Side-chain swaps in a minibinder against an iron-sulfur cluster assembly accessory protein

The starting design is a 94-residue minibinder that lays its first and third helices against an iron-sulfur cluster assembly accessory protein from Planctomycetota.

Starting design: SDDDDDDDIFDEIVDLAIEFVAEAIKYIKEKGPDNILDVLKIDDDDNVTIAGNPELNERFEKIVKERFSEEQREIFKEILKELVKNLIERFRNR

Target: MSETTQAQSETQTTGEKKPSFRDRAKPATESFGVRLSEKAAEQIKAILERDNYPDTMYLFVGVKGGGCSGLQYVLDLRDEAHAPVADTDEVFESQGIHIVCDLKSYVVGNLTGTLIDYQDGGLMGSGFVFKNPNAKHACGCGSSYSA

A model of the two together, with the target as the first chain:
């Protein structure tokens, strides 16, 4: 907590009529945004409930350089109180979950239409997998690709 | 290889387009969000400009002409057009 300041980081949203980034979320589809399968959403909701995460959490999706094919997916739960959502970030909604993707990841990773799924006990064990229709070359591990 | 990062001109094109969007958002906030269609224009050649801010338009035009080939400039215009369309929809339909 950084209370110094309070500069702009106002600690309470209920006392301010500040627009939430959630107000600009768009429904994700097979051709727009980043969406979650029902299984993936159930896993994320279970994590949020099990670990008592606050209502300020959002799902971050992005890419970074690295991995065996040049880009590596990033999937992370973030708290807007500590990781504010930028005005340039894309915001989607899928399965009742708000998904935030930085604009550079969305464009460079060509992420539109990506499905985040969850595999139980598959070849690489249990975990989230990305199904990106725009990926030109995907690593066999499923977490890296080239766009 | 580290050398490939220096040749990733696509990354530079995207960075510039995002910088434009960030500046556009700042300008929209200064003028009021209800003015977005008065602020952002897409002309018949798919060029995006910020109305009322010629200095910013000239800055981006200069950078684009100095750094990018004709083909790369077309890629920039396509990316920026899509980003701006999404930005306009954000303010129009909220």

Every structure and every effect on binding described here comes from computation, not measurement.

On the binder's first helix, Val14 rests against target Val107 and Val108, Ile18 against target Leu103 and Lys104, and Ile25 against target Asp87 and Thr88. Binder Asp15 and Lys29 form salt bridges with target Lys104 and Asp87, respectively. On the third helix, Leu83 meets target Leu103, while Arg90 lies against target Arg24 and hydrogen bonds to the backbone of target Asp87.

All swaps are in the binder. Each candidate is built from, and compared with, the best design so far, called the parent sequence.

1. How does predicted binding shift, if at all, on changing aspartate 15 to asparagine, where Asp15 forms a salt bridge with target Lys104? It shifts downward, and the parent sequence stays. Asn15 hydrogen bonds to the lysine, but a neutral amide is probably a poorer partner for it than a negative charge.

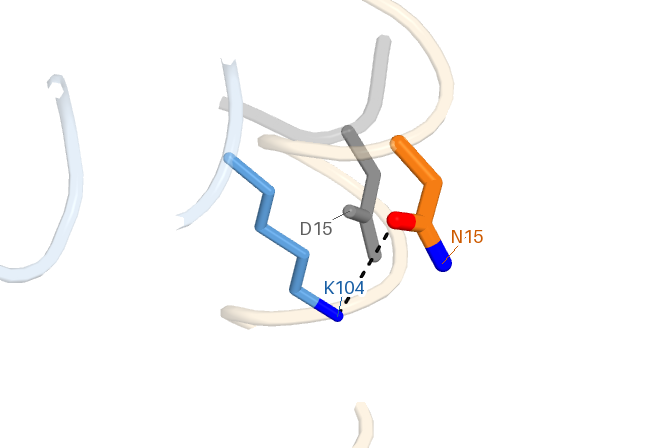
Aspartate 15 to asparagine beside target Lys104, with the old side chain gray, the new one orange and the target blue. Dashes in these pictures mark polar contacts in a single prediction; the text counts only contacts that most of the models share.

2. Asn86 only grazes target Glu90, and loop residues Asp44 and Asp45 make no lasting contact. Does swapping aspartate 44 to lysine, aspartate 45 to asparagine and asparagine 86 to valine make the binder stick better? Yes, predicted binding improves, and this candidate becomes the parent sequence. Val86 nestles against target Glu90, Leu103 and Tyr106, and the binder shifts. Leu83 reaches target Val107, and Arg90 trades its close fit against target Arg24 for backbone hydrogen bonds with target Lys26 and Thr88. Val14 leaves target Val107, and Asp15 no longer presses on target Lys104, though their salt bridge remains. Valine's hydrophobic fit is a plausible cause, but the swaps are not tested separately.

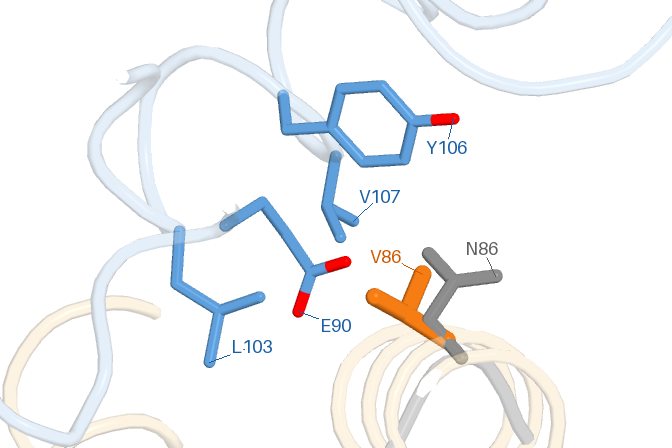
Asparagine 86 to valine near target Glu90, Leu103, Tyr106 and Val107, with the old binder overlaid on the new pose.

3. Ile18 touches target Leu103 and Lys104, Lys29 pairs with target Asp87, and Glu82 brushes target Val107. Is a candidate with isoleucine 18 to threonine, lysine 29 to arginine and glutamate 82 to tyrosine worse at binding than the parent sequence? Yes, it is predicted to be far worse, and is dropped. It cannot be placed reliably on the target. Polar threonine may suit the hydrophobic contact poorly, though any of the swaps could contribute.

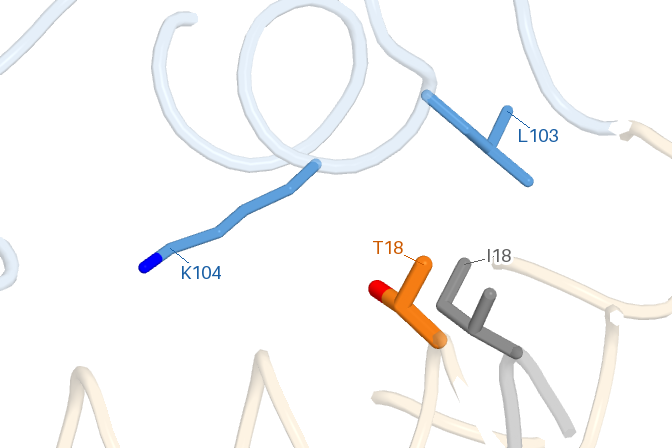
Isoleucine 18 to threonine beside target Leu103 and Lys104.

4. Does binding shift with glutamate 82 to alanine, at a position that just skims target Val107? The prediction hardly moves, so the parent sequence stands. Ala82 skims the same valine, suggesting that the glutamate contributes little at this edge of the interface.

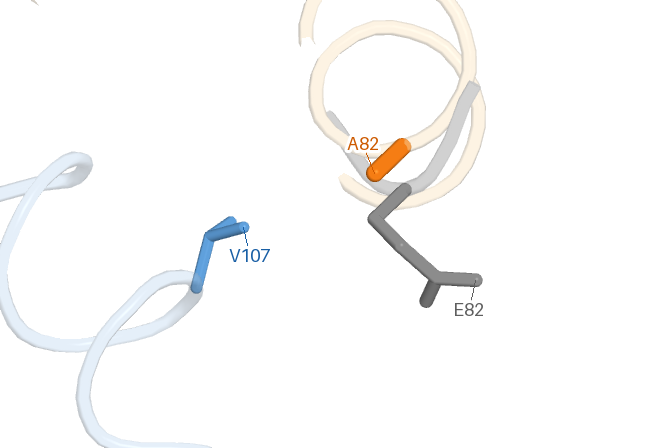
Glutamate 82 to alanine beside target Val107.

5. Ile25 leans on Asp87 and Thr88 in a target loop. Does swapping isoleucine 25 to alanine help the binder hold on? No, predicted binding is much worse, and the swap is discarded. No dependable pose emerges. Alanine's methyl group is probably too short to cover the loop as isoleucine does.

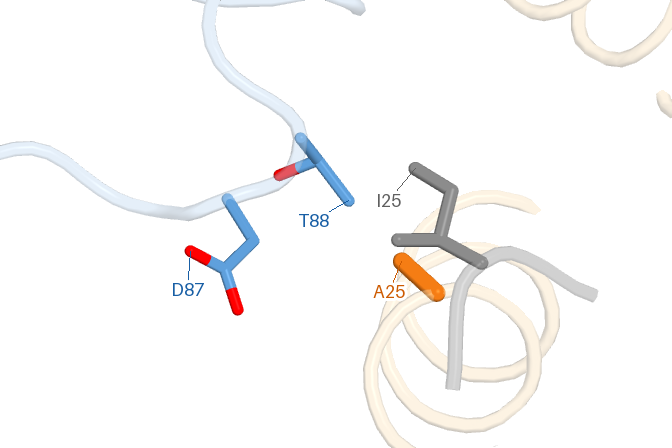
Isoleucine 25 to alanine beside target Asp87 and Thr88.

6. Ala22 grazes target Thr88, Leu83 sits against target Leu103 and Val107, and Arg92 has no regular partner on the target. Do alanine 22 to asparagine, leucine 83 to glycine and arginine 92 to threonine leave binding worse than in the parent sequence? Yes, computed binding is far worse, and none is kept. The binder's placement becomes uncertain. Glycine removes a hydrophobic side chain and tends to loosen helices, making it a likely but unproven cause.

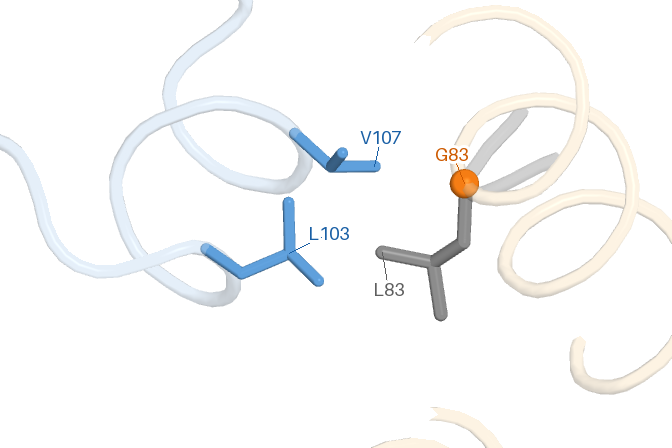
Leucine 83 to glycine near target Leu103 and Val107, with the candidate overlaid on the earlier pose.

7. Which way, if any, does binding move with glutamate 82 to arginine, where the glutamate lightly touches target Val107? It moves downward in the prediction, and Glu82 stays. Arg82 makes fuller contact with that valine, while Ile18 loses contact with target Lys104. Since alanine is tolerated here, the trouble probably comes from arginine's bulk or positive charge.

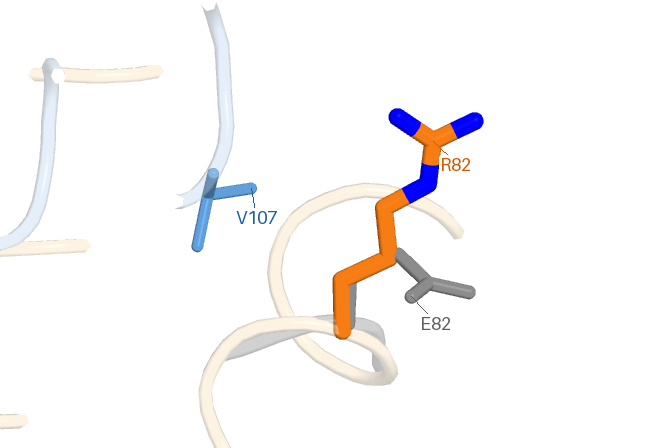
Glutamate 82 to arginine beside target Val107.

8. Asp15 and Lys29 pair with target Lys104 and Asp87, and Ile18 lies against target Leu103 and Lys104. Does the binder stick better with aspartate 15 to asparagine, isoleucine 18 to leucine and lysine 29 to isoleucine? No, modelled binding falls sharply, and the parent sequence is retained. The candidate finds no convincing position on the target. Removing those charge pairs while reshaping a hydrophobic contact may be too much at once.

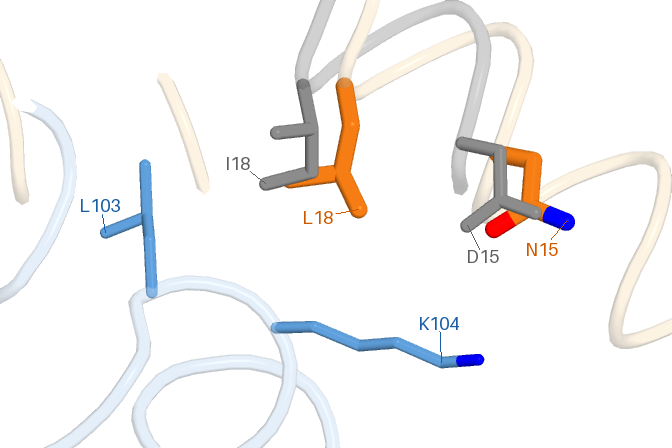
Isoleucine 18 to leucine and aspartate 15 to asparagine beside target Leu103 and Lys104.

9. Val86 fits against target Glu90, Leu103 and Tyr106. Is the valine 86 to threonine candidate a weaker binder than the parent sequence? Yes, it is predicted to be weaker, so valine stays. Thr86 keeps those neighbours and adds target Val107. Threonine has nearly valine's shape, with a hydroxyl replacing a methyl, so this patch appears to prefer a nonpolar side chain.

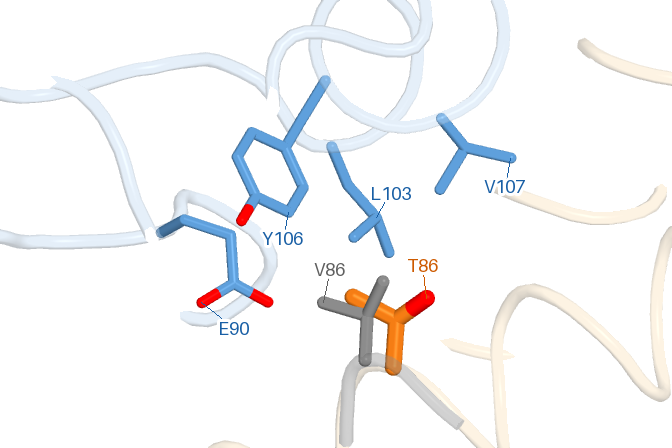
Valine 86 to threonine among target Glu90, Leu103, Tyr106 and Val107.

10. How does binding respond to arginine 92 to isoleucine, at a loop position with no persistent target contact? Predicted binding stays about level, and the swap is not carried forward. Ile92 does not engage the target either. Val86 picks up target Val107, to no evident benefit.

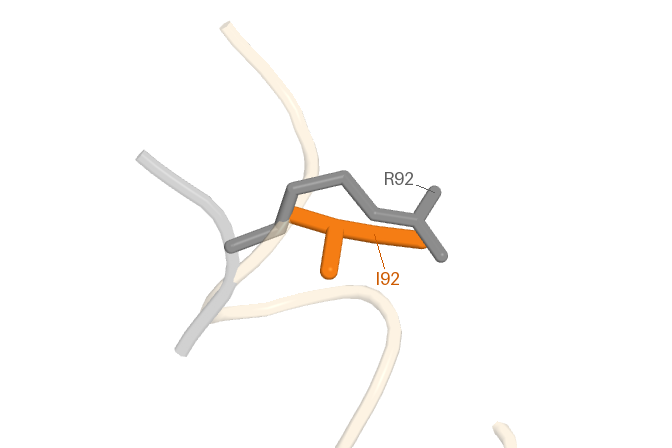
Arginine 92 to isoleucine, with no target residue near enough to draw.

11. Ile18 contacts target Leu103 and Lys104, whereas Phe20 and Val48 have no stable hold on the target. Do isoleucine 18 to valine, phenylalanine 20 to tyrosine and valine 48 to proline tighten binding? No, it is predicted to stay roughly where it is, and the parent sequence remains. Val18 keeps target Lys104 but loses target Leu103. A smaller branched hydrophobic residue seems acceptable here, at least in this combination.

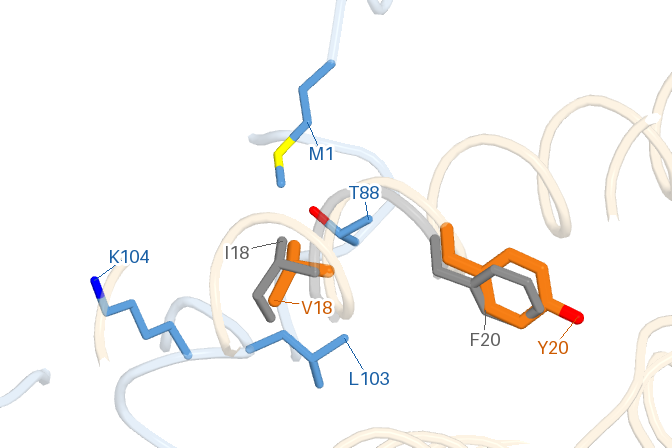
Isoleucine 18 to valine and phenylalanine 20 to tyrosine, with target Thr88, Leu103 and Lys104.

12. Leu83 rests on target Leu103 and Val107. Is the leucine 83 to methionine candidate worse at binding than the parent sequence? No, it is predicted to be better, and it becomes the new parent sequence. Met83 touches the same residues, so the contacts alone do not explain the gain. Its flexible, unbranched chain may fit this hydrophobic surface more closely.

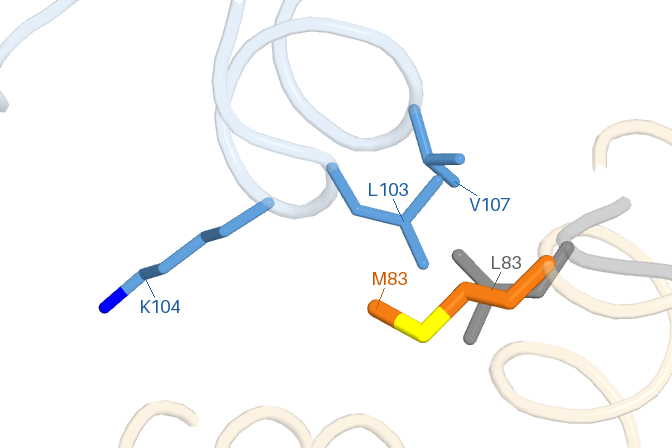
Leucine 83 to methionine beside target Leu103, Lys104 and Val107.

13. Val14 now touches target Lys104 and Val108, while Leu37 and Ile42 make no consistent contact. How does binding shift with valine 14 to serine, leucine 37 to glutamate and isoleucine 42 to phenylalanine? The prediction is about the same, and the swaps are left behind. Ser14 retains only target Lys104, Met83 gains that lysine, and binder Glu89 loses target Phe32. These changes may offset one another.

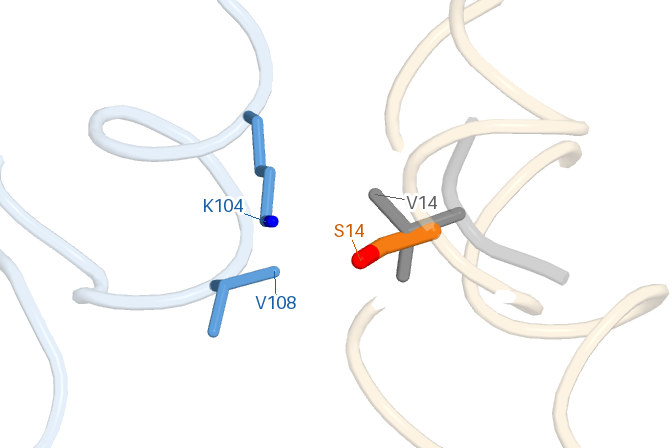
Valine 14 to serine beside target Lys104 and Val108.

14. Asp38 sits in a loop without a steady target partner. Does aspartate 38 to glutamate make the binder stick better? No, computed binding is roughly unchanged, and the parent sequence stands. Glu38 likewise finds no partner, so a longer side chain of the same charge probably matters little.

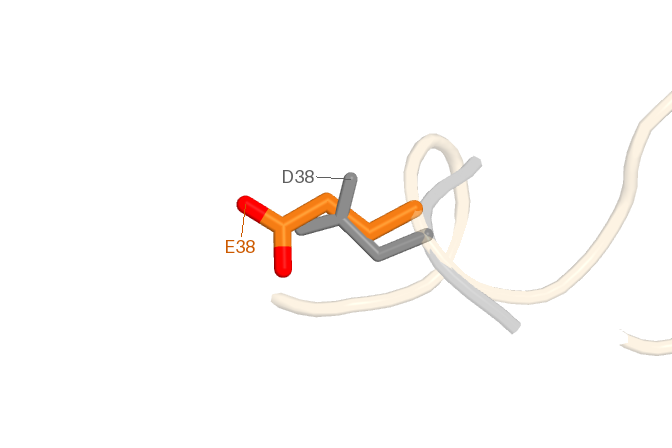
Aspartate 38 to glutamate, with no target residue within drawing range.

15. Binder Arg90, though near the positive target Arg24, now hydrogen bonds to the backbone of target Asp87, Thr88 and Asp89 and forms a salt bridge with target Glu90. Does the arginine 90 to lysine candidate bind less well than the parent sequence? Yes, far less well in the prediction, so arginine stays. Lys90 remains near target Arg24 and bonds to the backbone of target Asp87 and Asp89, but loses target Thr88 and the salt bridge. Its compact amine apparently cannot span the loop as arginine's broad guanidinium group does.

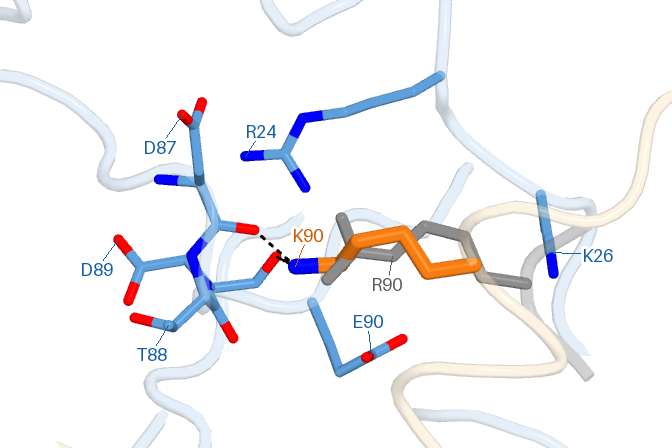
Arginine 90 to lysine with target Arg24, Lys26 and Asp87 through Glu90.

16. Ile25 covers target Asp87 and Thr88, Lys29 pairs with target Asp87, and Arg90 bonds along that loop to target Glu90. Where does binding go with isoleucine 25 to leucine, lysine 29 to arginine and arginine 90 to glutamine? It drops steeply in the prediction, and the candidate is set aside. Leu25 and Arg29 preserve the earlier contacts. Gln90 touches and hydrogen bonds to target Glu90 but lacks arginine's backbone bonds and salt bridge, and binder Glu89 loses its backbone hydrogen bond with target Lys26. Position 90 is the likeliest cause, although this swap is not isolated.

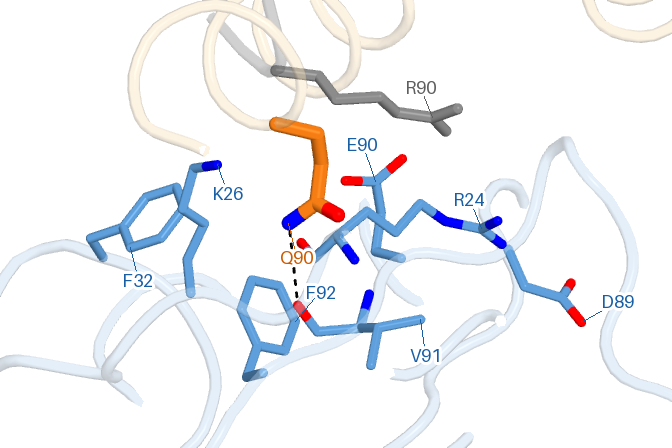
Arginine 90 to glutamine with target Arg24, Lys26, Phe32, Asp89 and Glu90.

17. Asp11 forms a salt bridge with target Lys104. Does aspartate 11 to serine strengthen the binder's grip? No, predicted binding is much weaker, and aspartate is kept. The binder adopts a different pose, with Ser11 against target Gly65 and hydrogen bonded to the backbone of target Gly66. The charge pair probably helps set the binder's orientation.

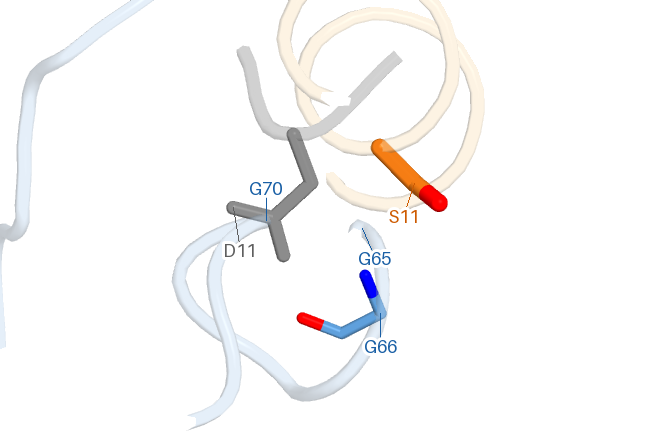
Aspartate 11 to serine near target Gly65, Gly66 and Gly70, with the old binder overlaid on the new pose.

18. Arg90 bonds to the target stretch from Asp87 to Glu90. Is the arginine 90 to isoleucine candidate worse at binding than the parent sequence? Yes, it is predicted to be far worse, and is not adopted. The binder sits differently, with Ile90 against target Glu90, Leu103 and Tyr106, the patch Val86 occupies in the parent sequence. Hydrophobic contact seems unable to replace arginine's polar network.

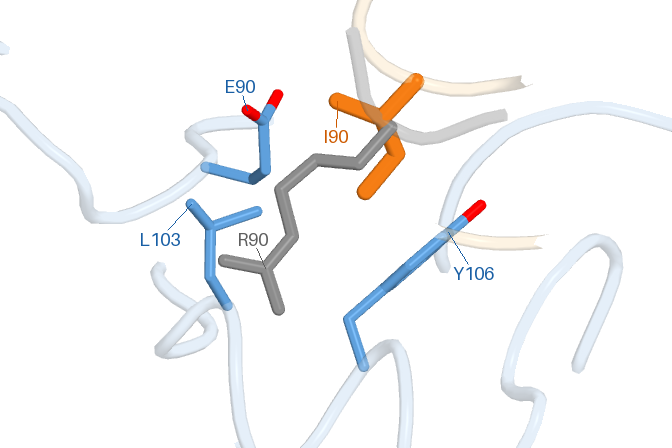
Arginine 90 to isoleucine near target Glu90, Leu103 and Tyr106, with the old binder overlaid on the new pose.

The best design overall is candidate 12, which carries aspartate 44 to lysine, aspartate 45 to asparagine, leucine 83 to methionine and asparagine 86 to valine. Its interface is modelled with confidence, and its predicted binding is far better than the starting design's.

Final design: SDDDDDDDIFDEIVDLAIEFVAEAIKYIKEKGPDNILDVLKIDKNDNVTIAGNPELNERFEKIVKERFSEEQREIFKEILKEMVKVLIERFRNR

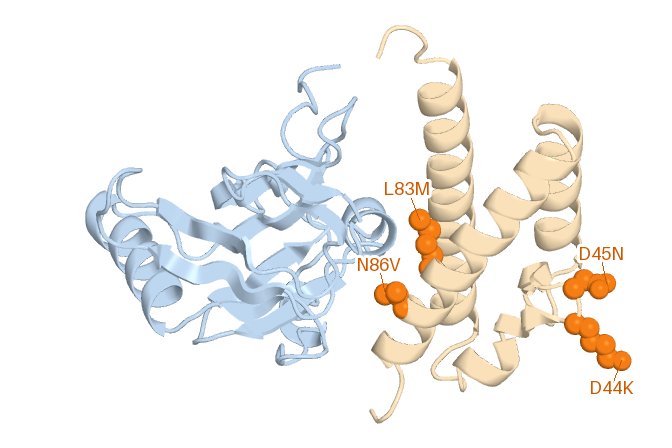
The final complex, with the target pale blue, the binder pale orange and side chains that differ from the start as orange spheres.

The predictions favor hydrophobic cover for target Leu103, Tyr106, Val107 and Val108. On the binder's third helix, that means methionine over leucine at 83 and valine over threonine at 86. On the first helix, Phe10, Val14, Ile18 and Val21 complete the cover, with some apparent latitude at 14 and 18. Position 25 seems to need a bulky nonpolar side chain against target Asp87 and Thr88.

Around this core, the predictions favor specific polar partners: aspartates at 11 and 15 for target Lys104, and arginine at 90 for the target loop backbone and target Glu90. Binder Lys29 pairs with target Asp87, and binder Glu89 meets target Lys26 and Phe32, though neither is tested alone. Single swaps at loop positions 38 and 92 offer no computed gain. The changes to avoid, by these predictions, are neutralizing Asp11 or Asp15, shrinking Ile25, putting arginine at 82, making position 86 polar, and replacing Arg90, even with lysine.